The target is an acyl carrier protein from Alphaproteobacteria, the small protein that carries growing acyl chains during fatty acid synthesis. The binder is a 90-residue minibinder. The structures here are computed, and every change in binding is a model's prediction, not a laboratory observation.

Target sequence: MASVKEIVLGAIKDINEDLDMEQFANPTDETPLYGDESELDSLSLVMLVGETEARINDEFDKAIVIASEKAMSMRNSPFRSIGALVEFIEGELAEA

Starting design, the first baseline: SFKEFYRAALREAKLLKTPKEPHRSKLFPLRAAIFHVKQEGFLEEKIKRLEELADRFEAADPNDEATLKAIGIEQAMAFLEAIAAHRARQ

Backbone model:
């Protein structure tokens, strides 16, 4: 059973095969994902979120939604870094 | 799939040598993505929303970063909602 972090990193790696972004070459929890410190555009974020959501729901047999009103209204955006996204998904899985 | 179609459009945009204006270089992949969801039979109301956002993005002042960022966020949400609605109909 893969961890949430392993799934997020796998989705990033797969999408980065087309994007070839240096920030994702050696990713960490602090690696910027989306925002002023990242070159990732909105459509690439959509691809990443969709792929991650599908993999998470398949792995854990769940139906969580990552790009939700809750996620978009958070003061500290879950899309700001890899670690923030992982923490958000772990929280959604715990509540599901 | 939307992901595969978007990746193909991105590669073509890179080959076409995008304009010097950075926001305009994103229009080709954006319009291609909307065309793809239209061909897949997504809900017409979701497609009209996506087209409206693309038109706003194209018309926006390229130096108004706050407006371009706000439109980008709306675009991301609109695509995800369109995808979710389409999957629910399958």
């Amino acid at each position: 059973m893969a961890s949430v972090k392993e799934i997020v990193l796998g989705a990033i790696k797969d999408i980065n095969e087309d994007l070839d972004m240096e920030q994702f070459a050696n990713p960490t929890d602090e690696t910027p994902l989306y925002g002023d410190e990242s070159e990732l555009d909105s459509l690439s974020l959509v691809m990443l979120v969709g792929e991650t959501e599908a993999r998470i729901n398949d792995e854990f047999d769940k139906a969580i939604v990552i790009a939700s009103e809750k996620a978009m209204s958070m003061r500290n955006s879950p899309f700001r870094s890899i670690g923030a996204l992982v923490e958000f998904i772990e929280g959604e899985l715990a509540e599901a | 799939s939307f992901k595969e179609f978007y990746r193909a459009a991105l590669r073509e945009a890179k080959l076409l040598k995008t304009p010097k204006e950075p926001h305009r270089s994103k229009l080709f992949p954006l319009r291609a993505a909307i065309f793809h969801v239209k061909q897949e039979g997504f809900l017409e109301e979701k497609i009209k929303r996506l087209e409206e956002l693309a038109d706003r993005f194209e018309a926006a002042d390229p130096n108004d970063e706050a407006t371009l960022k706000a439109i980008g966020i709306e675009q991301a949400m609109a695509f995800l909602e369109a995808i979710a609605a389409h999957r629910a109909r399958q």

The starting design sits on the target mainly through its first and last helices. On helix 1, the binder's Lys3 pairs with the target's Glu51, Tyr6 rests on Leu43 and Met47, and Arg7 and Arg11 form salt bridges with Asp18. Lys14 hydrogen-bonds to the backbone of Asp18. On helix 4, the binder's Ala76 touches the target's Ser42, Met77 meets Met72, Phe79 covers Leu43 and Val46, and Leu80 lies against Val46, Val49 and Ala67. Helix 2 adds Leu30, against Leu43. The surface is therefore a greasy patch with acidic residues around it.

The triple mutant K3E, K17M and L80K shows poorer predicted binding, and the baseline stays. In the baseline, Lys3 on helix 1 has a salt bridge to the target's Glu51, Lys17 sits in a loop without steady contact, and Leu80 on helix 4 packs on Val46, Val49 and Ala67. The model cannot place the mutant reliably, so its new contacts are unknown. K3E sets a negative charge near another, and L80K puts a charge on a greasy patch; either could plausibly hurt, but the three mutations are not separated.

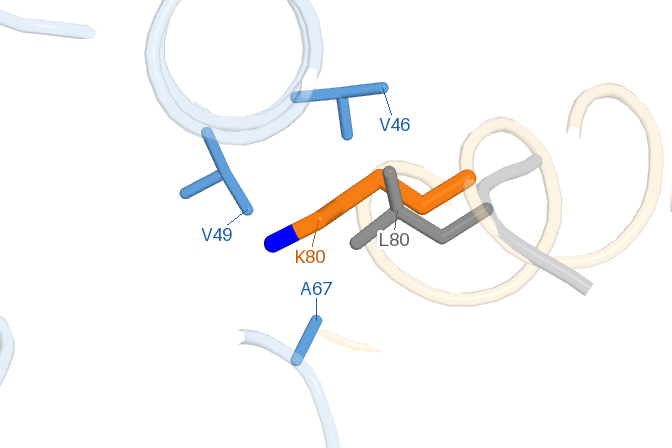
L80K in close-up, laid onto the earlier design's pose, with the old side chain gray, the new one orange and the target's Val46, Val49 and Ala67 blue. Throughout, dashed lines are the polar contacts of just the one model drawn; the text counts only contacts that most of the models share.

Once L80Y is introduced, the interaction between this binder and the target is predicted to weaken. The baseline is kept. This is the same helix 4 position, where leucine fills a site lined by the target's Val46, Val49 and Ala67. No dependable pose is available for the tyrosine. A likely reason is that its larger, partly polar ring suits this greasy site less well than leucine.

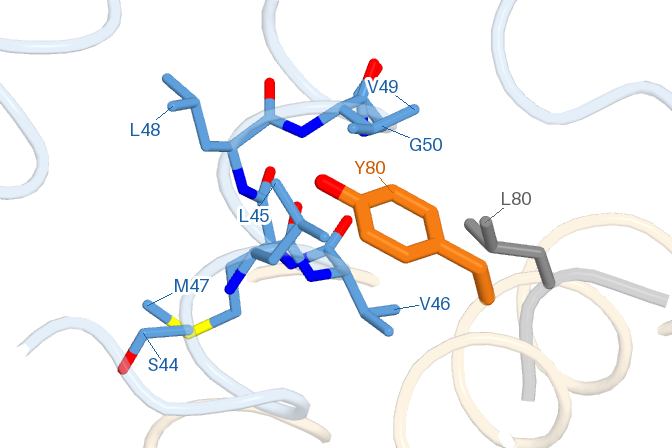
L80Y in close-up, laid onto the earlier design's pose, beside the target's Ser44 to Gly50.

Next comes Y6H. Predicted outcome: roughly no change in affinity, so the baseline stands. Tyr6, on helix 1, lies against the target's Leu43 and Met47. The histidine's contacts cannot be read with confidence. Histidine is smaller and more polar but still aromatic, which may be enough to preserve the interaction.

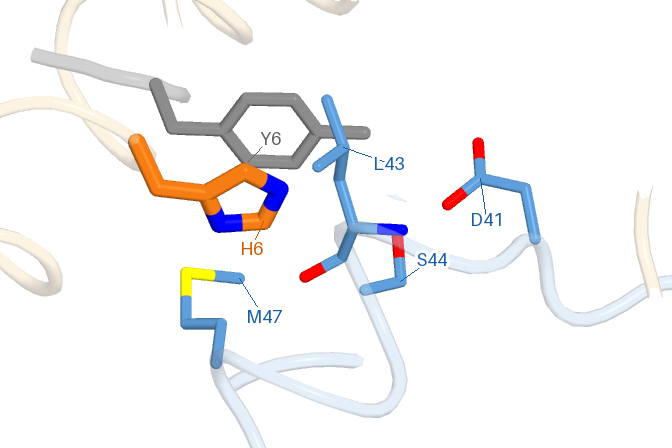
Y6H in close-up, with the target's Asp41, Leu43, Ser44 and Met47.

The L80M variant shows about the same predicted binding, and the baseline is not replaced. On helix 4, methionine keeps leucine's contacts with the target's Val46, Val49 and Ala67 and adds Leu45 and Met72. Elsewhere, the binder's Tyr6 gains hydrogen bonds to Ser44, while Arg7 loses its hydrogen bond to the backbone of Asp14. Methionine is also flexible and nonpolar, which probably explains why it is tolerated; the extra contacts bring no clear predicted gain.

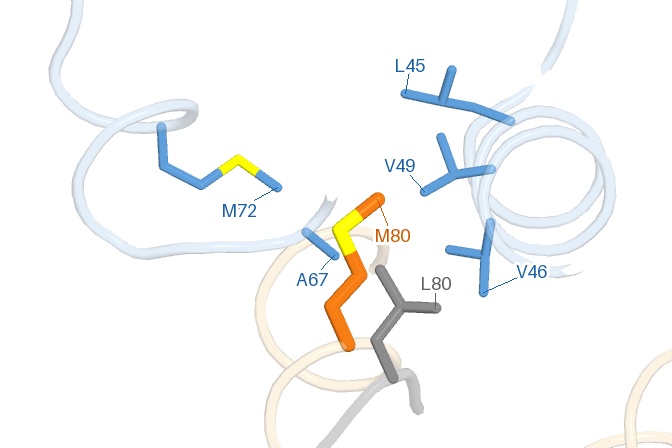
L80M in close-up, with the target's Leu45, Val46, Val49, Ala67 and Met72.

Once Q75K is introduced, the binder's hold on the target is predicted to weaken, and the baseline remains. Gln75, on helix 4, makes only slight contact with the target's Ser42. The lysine has no trustworthy pose, and so small a starting contact does not explain the loss.

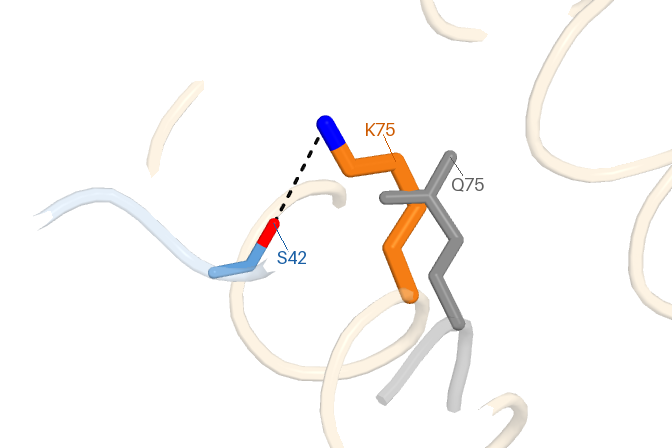
Q75K in close-up, with the target's Ser42.

Next comes K69W. Predicted outcome: loss of affinity, with the baseline unchanged. Lys69 is at the start of helix 4, lightly touching the target's Asp36. Tryptophan's position is not resolved with confidence. The mutation removes a positive charge beside an acidic residue, which may contribute to the loss.

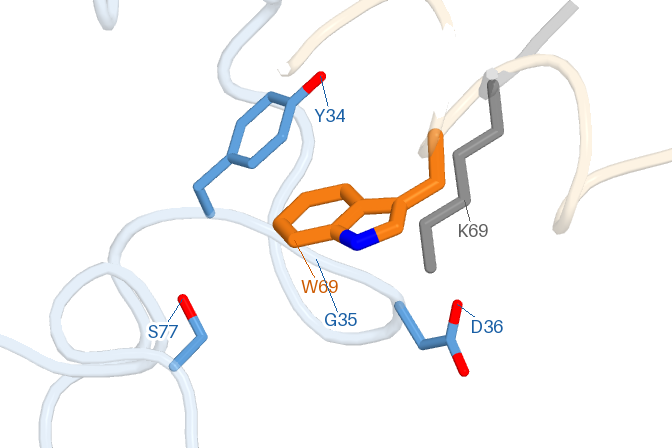
K69W in close-up, with the target's Tyr34, Gly35, Asp36 and Ser77.

The F2L variant shows better predicted binding and becomes the new baseline. Phe2, near the start of helix 1, grazes the target's Val46 and Met47; Leu2 grazes only Val46. Both side chains are greasy, and the contacts, which if anything shrink, do not explain the improvement.

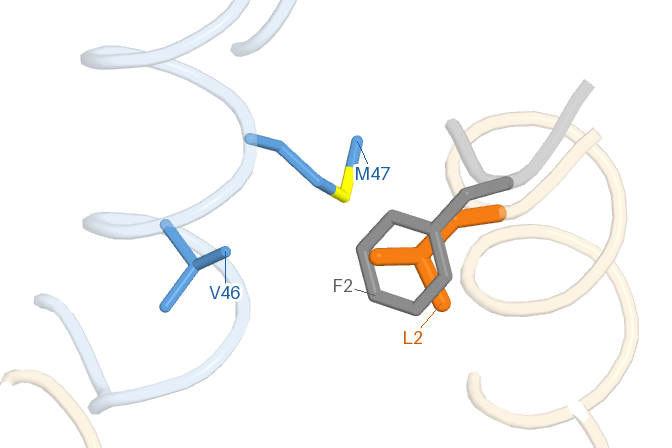
F2L in close-up, with the target's Val46 and Met47.

Once Y6L, R7F and E81F are introduced together, the interaction is predicted to weaken greatly. The F2L baseline stays. In it, helix 1's Tyr6 packs on the target's Leu43, Ser44 and Met47 and hydrogen-bonds to Ser44. Arg7 has a salt bridge with Asp18 and a hydrogen bond to the backbone of Asp14, while helix 4's Glu81 lies against Met72. None of the replacements can be placed reliably. R7F removes a positive charge facing acidic residues, a plausible contributor, but the mutations cannot be judged separately.

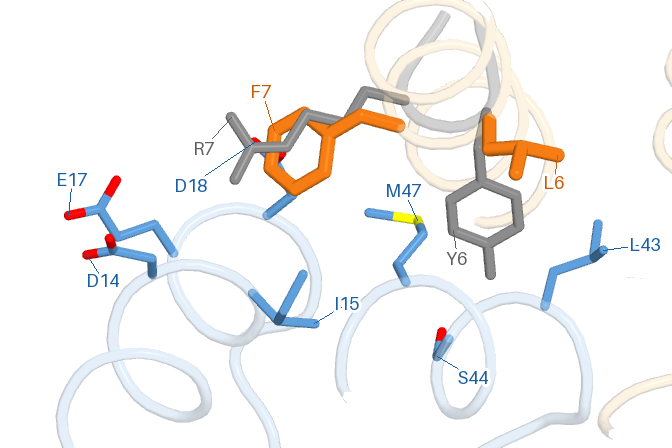
Y6L and R7F in close-up, laid onto the earlier design's pose, with the target's Asp14, Ile15, Glu17, Asp18, Leu43, Ser44 and Met47.

Next comes K69F. Predicted outcome: a large loss of affinity, and the baseline holds. In this baseline, Lys69 packs on the target's Gly35 and hydrogen-bonds to the backbone of Gly35 and Ser38. The phenylalanine's pose is uncertain, but its side chain cannot form hydrogen bonds like those, a probable part of the loss.

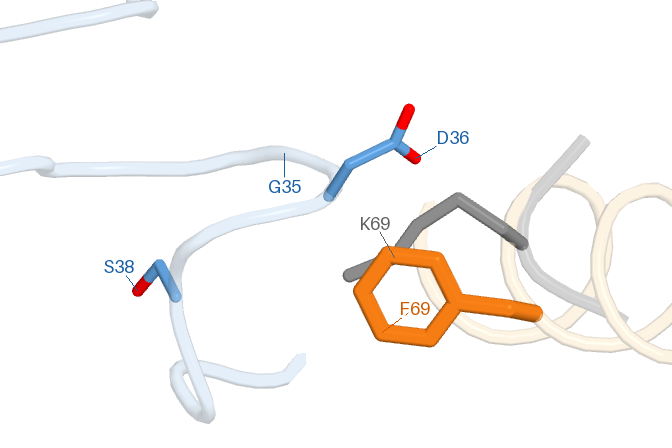
K69F in close-up, laid onto the earlier design's pose, with the target's Gly35, Asp36 and Ser38.

The K69Y variant shows poorer predicted binding, so the baseline is retained. The same lysine contacts with the target's Gly35 and Ser38 are at stake, and tyrosine gives no dependable replacement. It can hydrogen-bond but lacks lysine's positive charge, which may matter in this acidic loop.

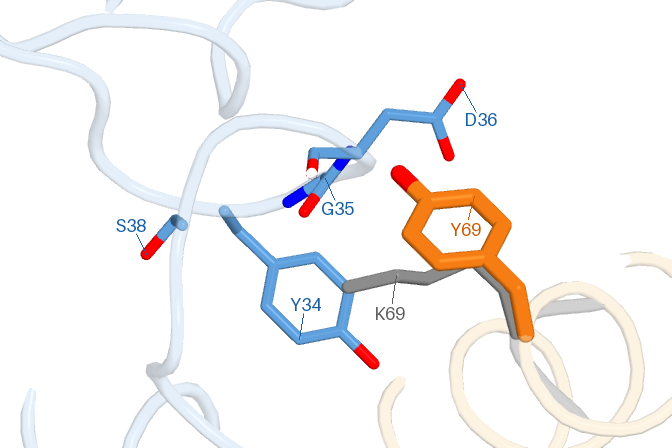
K69Y in close-up, laid onto the earlier design's pose, with the target's Tyr34, Gly35, Asp36 and Ser38.

Once E81Y is introduced, the interaction is predicted to weaken greatly, and the baseline survives. Glu81, on helix 4, packs on the target's Met72. Where the tyrosine goes is unclear. Its bulkier ring may fit poorly, though a single modest contact does not account for so large a drop.

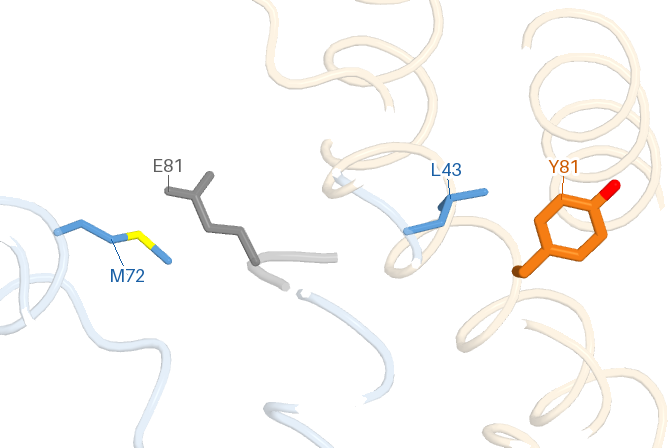
E81Y in close-up, laid onto the earlier design's pose, with the target's Leu43 and Met72.

Next comes the triple mutant Y6F, K69R and G72A. Predicted outcome: a large loss of affinity, and no change of baseline. Tyr6 contacts the target's Leu43, Ser44 and Met47, and Lys69 hydrogen-bonds to the loop backbone at Gly35 and Ser38. Gly72, on helix 4, uses its own backbone to hydrogen-bond to Tyr34. The model gives no reliable position for any replacement. K69R keeps the positive charge, so charge loss cannot be the explanation here, and the share of each mutation is unknown.

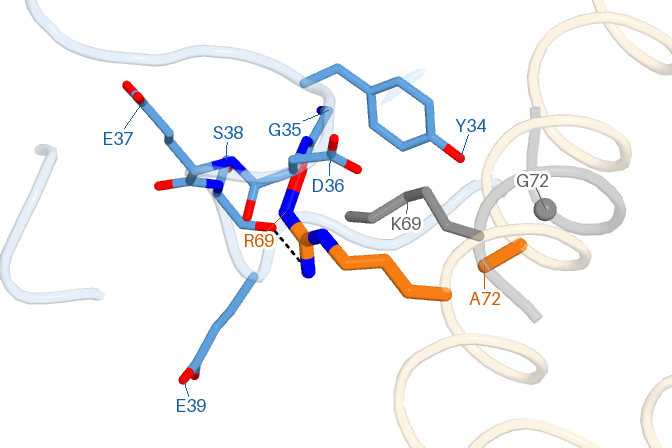
K69R and G72A in close-up, with the target's Tyr34 to Glu39.

The triple mutant K14Y, I73M and E81F shows poorer predicted binding, leaving the baseline in place. Lys14, on helix 1, hydrogen-bonds to the backbone of the target's Asp18. On helix 4, Ile73 packs on Tyr34 and reaches it with a backbone hydrogen bond, and Glu81 touches Met72. The new contacts are not reliably modelled. K14Y removes a positive charge near Asp18, one possible factor among three.

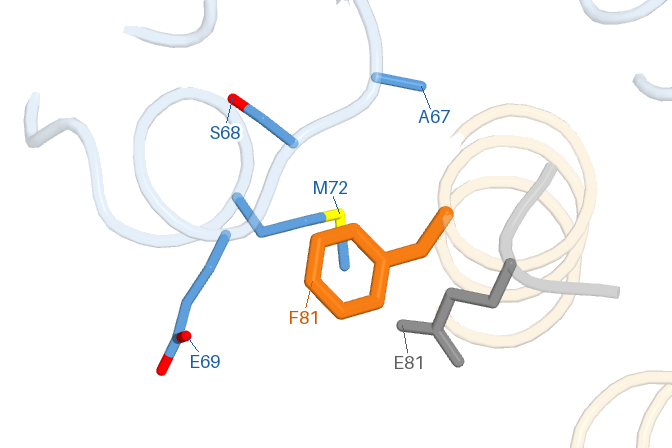
E81F in close-up, with the target's Ala67, Ser68, Glu69 and Met72.

Once A76G is introduced, the interaction is predicted to strengthen greatly, and this mutant becomes the baseline, keeping F2L. Ala76, on helix 4, packs on the target's Tyr34 and Ser42; Gly76 instead makes a backbone hydrogen bond to Tyr34. Tyr6 also gains contact with Val46, and Leu10 with Met47, while Arg7 loses its salt bridge with Asp18. Glycine has no side chain, so the smaller residue may allow a closer approach.

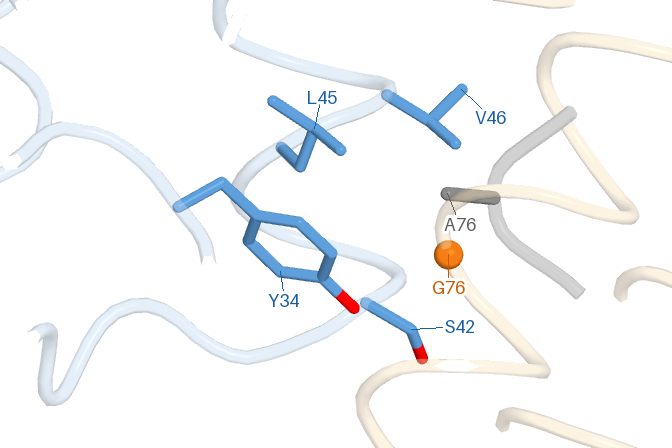
A76G in close-up, with the target's Tyr34, Ser42, Leu45 and Val46.

Next comes Y6F, now alone. Predicted outcome: about the same affinity, so the baseline stays. Tyr6 packs on the target's Val46 and Gly50 in this pose, and Phe6 keeps the Val46 contact. The retained aromatic ring probably matters more here than the lost hydroxyl.

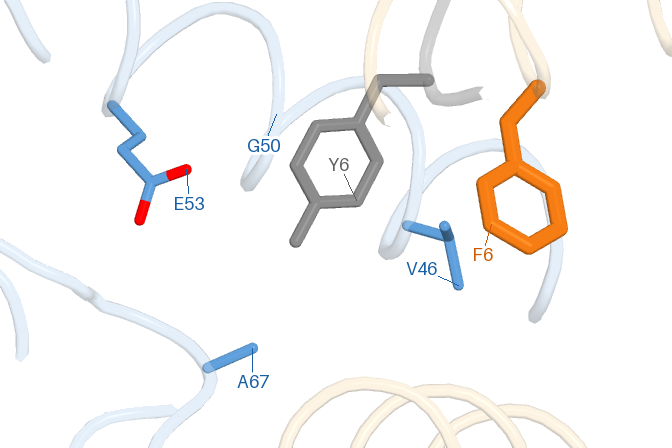
Y6F in close-up, with the target's Val46, Gly50, Glu53 and Ala67.

The R87Q variant shows roughly unchanged predicted binding, and the baseline is kept. Arg87, near the end of helix 4, has a salt bridge with the target's Glu53 and packs on Val65. Gln87 keeps only the Val65 contact, while Phe5 gains one with Val46. The uncharged glutamine cannot form the salt bridge, so that bridge seems to add little in this model.

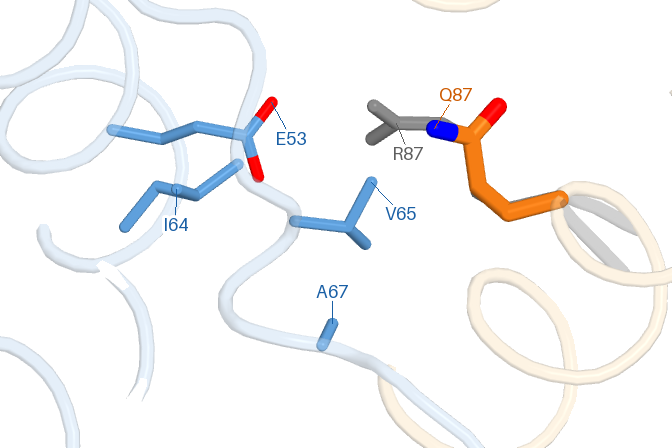
R87Q in close-up, with the target's Glu53, Ile64, Val65 and Ala67.

Once P22K, V37F and Q75E are introduced together, the interaction is predicted to strengthen, and all three join F2L and A76G in the new baseline. Lys22, on helix 2, has no steady target contact, like the proline before it. Phe37, also on helix 2, newly grazes Val46. On helix 4, Glu75 packs on and hydrogen-bonds to Ser42, which Gln75 only grazed. Tyr6 gains a hydrogen bond to Asp41, and Arg7 a salt bridge with Asp14. Glu75 has the clearest new contact, but the gain cannot be assigned to it alone.

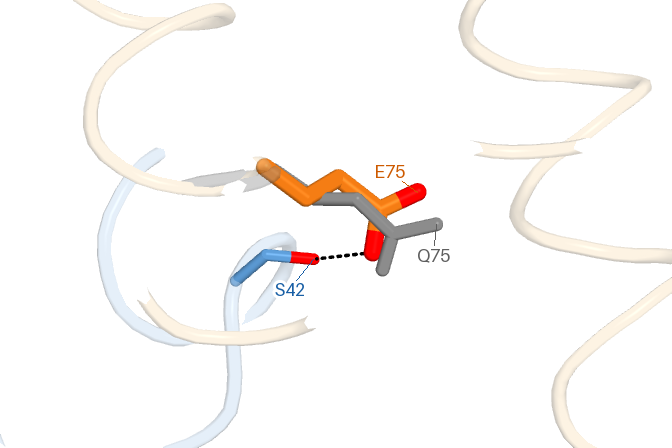
Q75E in close-up, with the target's Ser42.

Next comes the triple mutant Y6W, G76A and F79N. Predicted outcome: a large loss of affinity, with the baseline retained. Tyr6 hydrogen-bonds to the target's Asp41 and packs on Leu43, Ser44 and Met47. Gly76 holds Tyr34 through its backbone, and Phe79, on helix 4, covers Leu43 and Val46. The mutant has no trustworthy pose. F79N puts a polar side chain against greasy residues, a likely contributor, but the effects remain entangled.

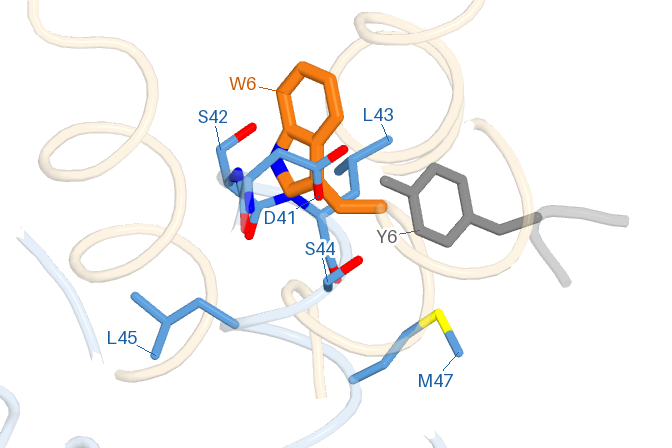
Y6W in close-up, laid onto the earlier design's pose, with the target's Asp41 to Leu45 and Met47.

The triple mutant K3G, Y6F and E75P shows much poorer predicted binding, so the baseline stands. Gly3 loses the salt bridge with the target's Glu51, Phe6 keeps Leu43 and Met47 but loses the hydrogen bond to Asp41, and Pro75 only grazes Ser42. Arg7's salt bridge with Asp14 and Lys69's with Glu39 also disappear. Losing these polar and charged contacts fits the drop, without showing which mutation drives it.

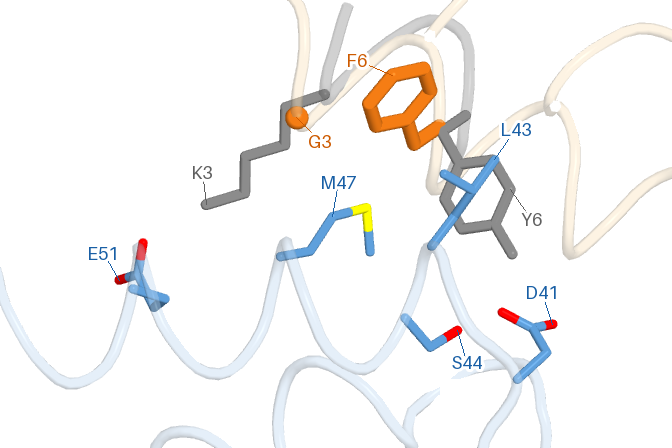
K3G and Y6F in close-up, with the target's Asp41, Leu43, Ser44, Met47 and Glu51.

The best design overall is the baseline carrying F2L, P22K, V37F, Q75E and A76G. It is predicted to bind far better than the starting design, with a confidently modelled interface.

Final design: SLKEFYRAALREAKLLKTPKEKHRSKLFPLRAAIFHFKQEGFLEEKIKRLEELADRFEAADPNDEATLKAIGIEEGMAFLEAIAAHRARQ

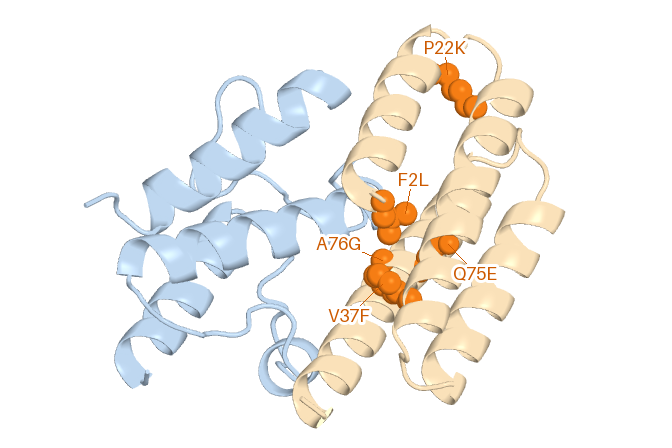
The whole final complex, with the target pale blue, the binder pale orange and the side chains that differ from the start shown as orange spheres.

For this target, the predictions favor a greasy center with positive charges at its acidic edges. Position 80 faces Val46, Val49 and Ala67 and suits leucine or methionine; tyrosine is predicted to be worse, and lysine appears only in a losing triple. Phe79 covers Leu43 and Val46, and asparagine there is likewise tested only in a losing combination. Position 6 tolerates tyrosine, phenylalanine or histidine, while leucine and tryptophan are untested alone.

Lys69 is worth keeping at the Gly35 to Glu39 loop: tryptophan, phenylalanine and tyrosine all lose, and arginine is seen only alongside other changes. Lys3, Arg7, Arg11 and Lys14 face acidic residues, so positive side chains make sense there, though no single mutation tests them. Arg87 seems less critical, since glutamine is tolerated.

Small residues matter where helix 4 meets Tyr34. Glycine at position 76 is strongly favored over alanine, and Gly72 is best left alone until G72A is tested by itself. At position 75, avoid lysine; glutamate is promising, but its benefit is not isolated. Keep Glu81, because tyrosine brings a large predicted loss, and prefer leucine to phenylalanine at position 2, even though the contacts do not say why.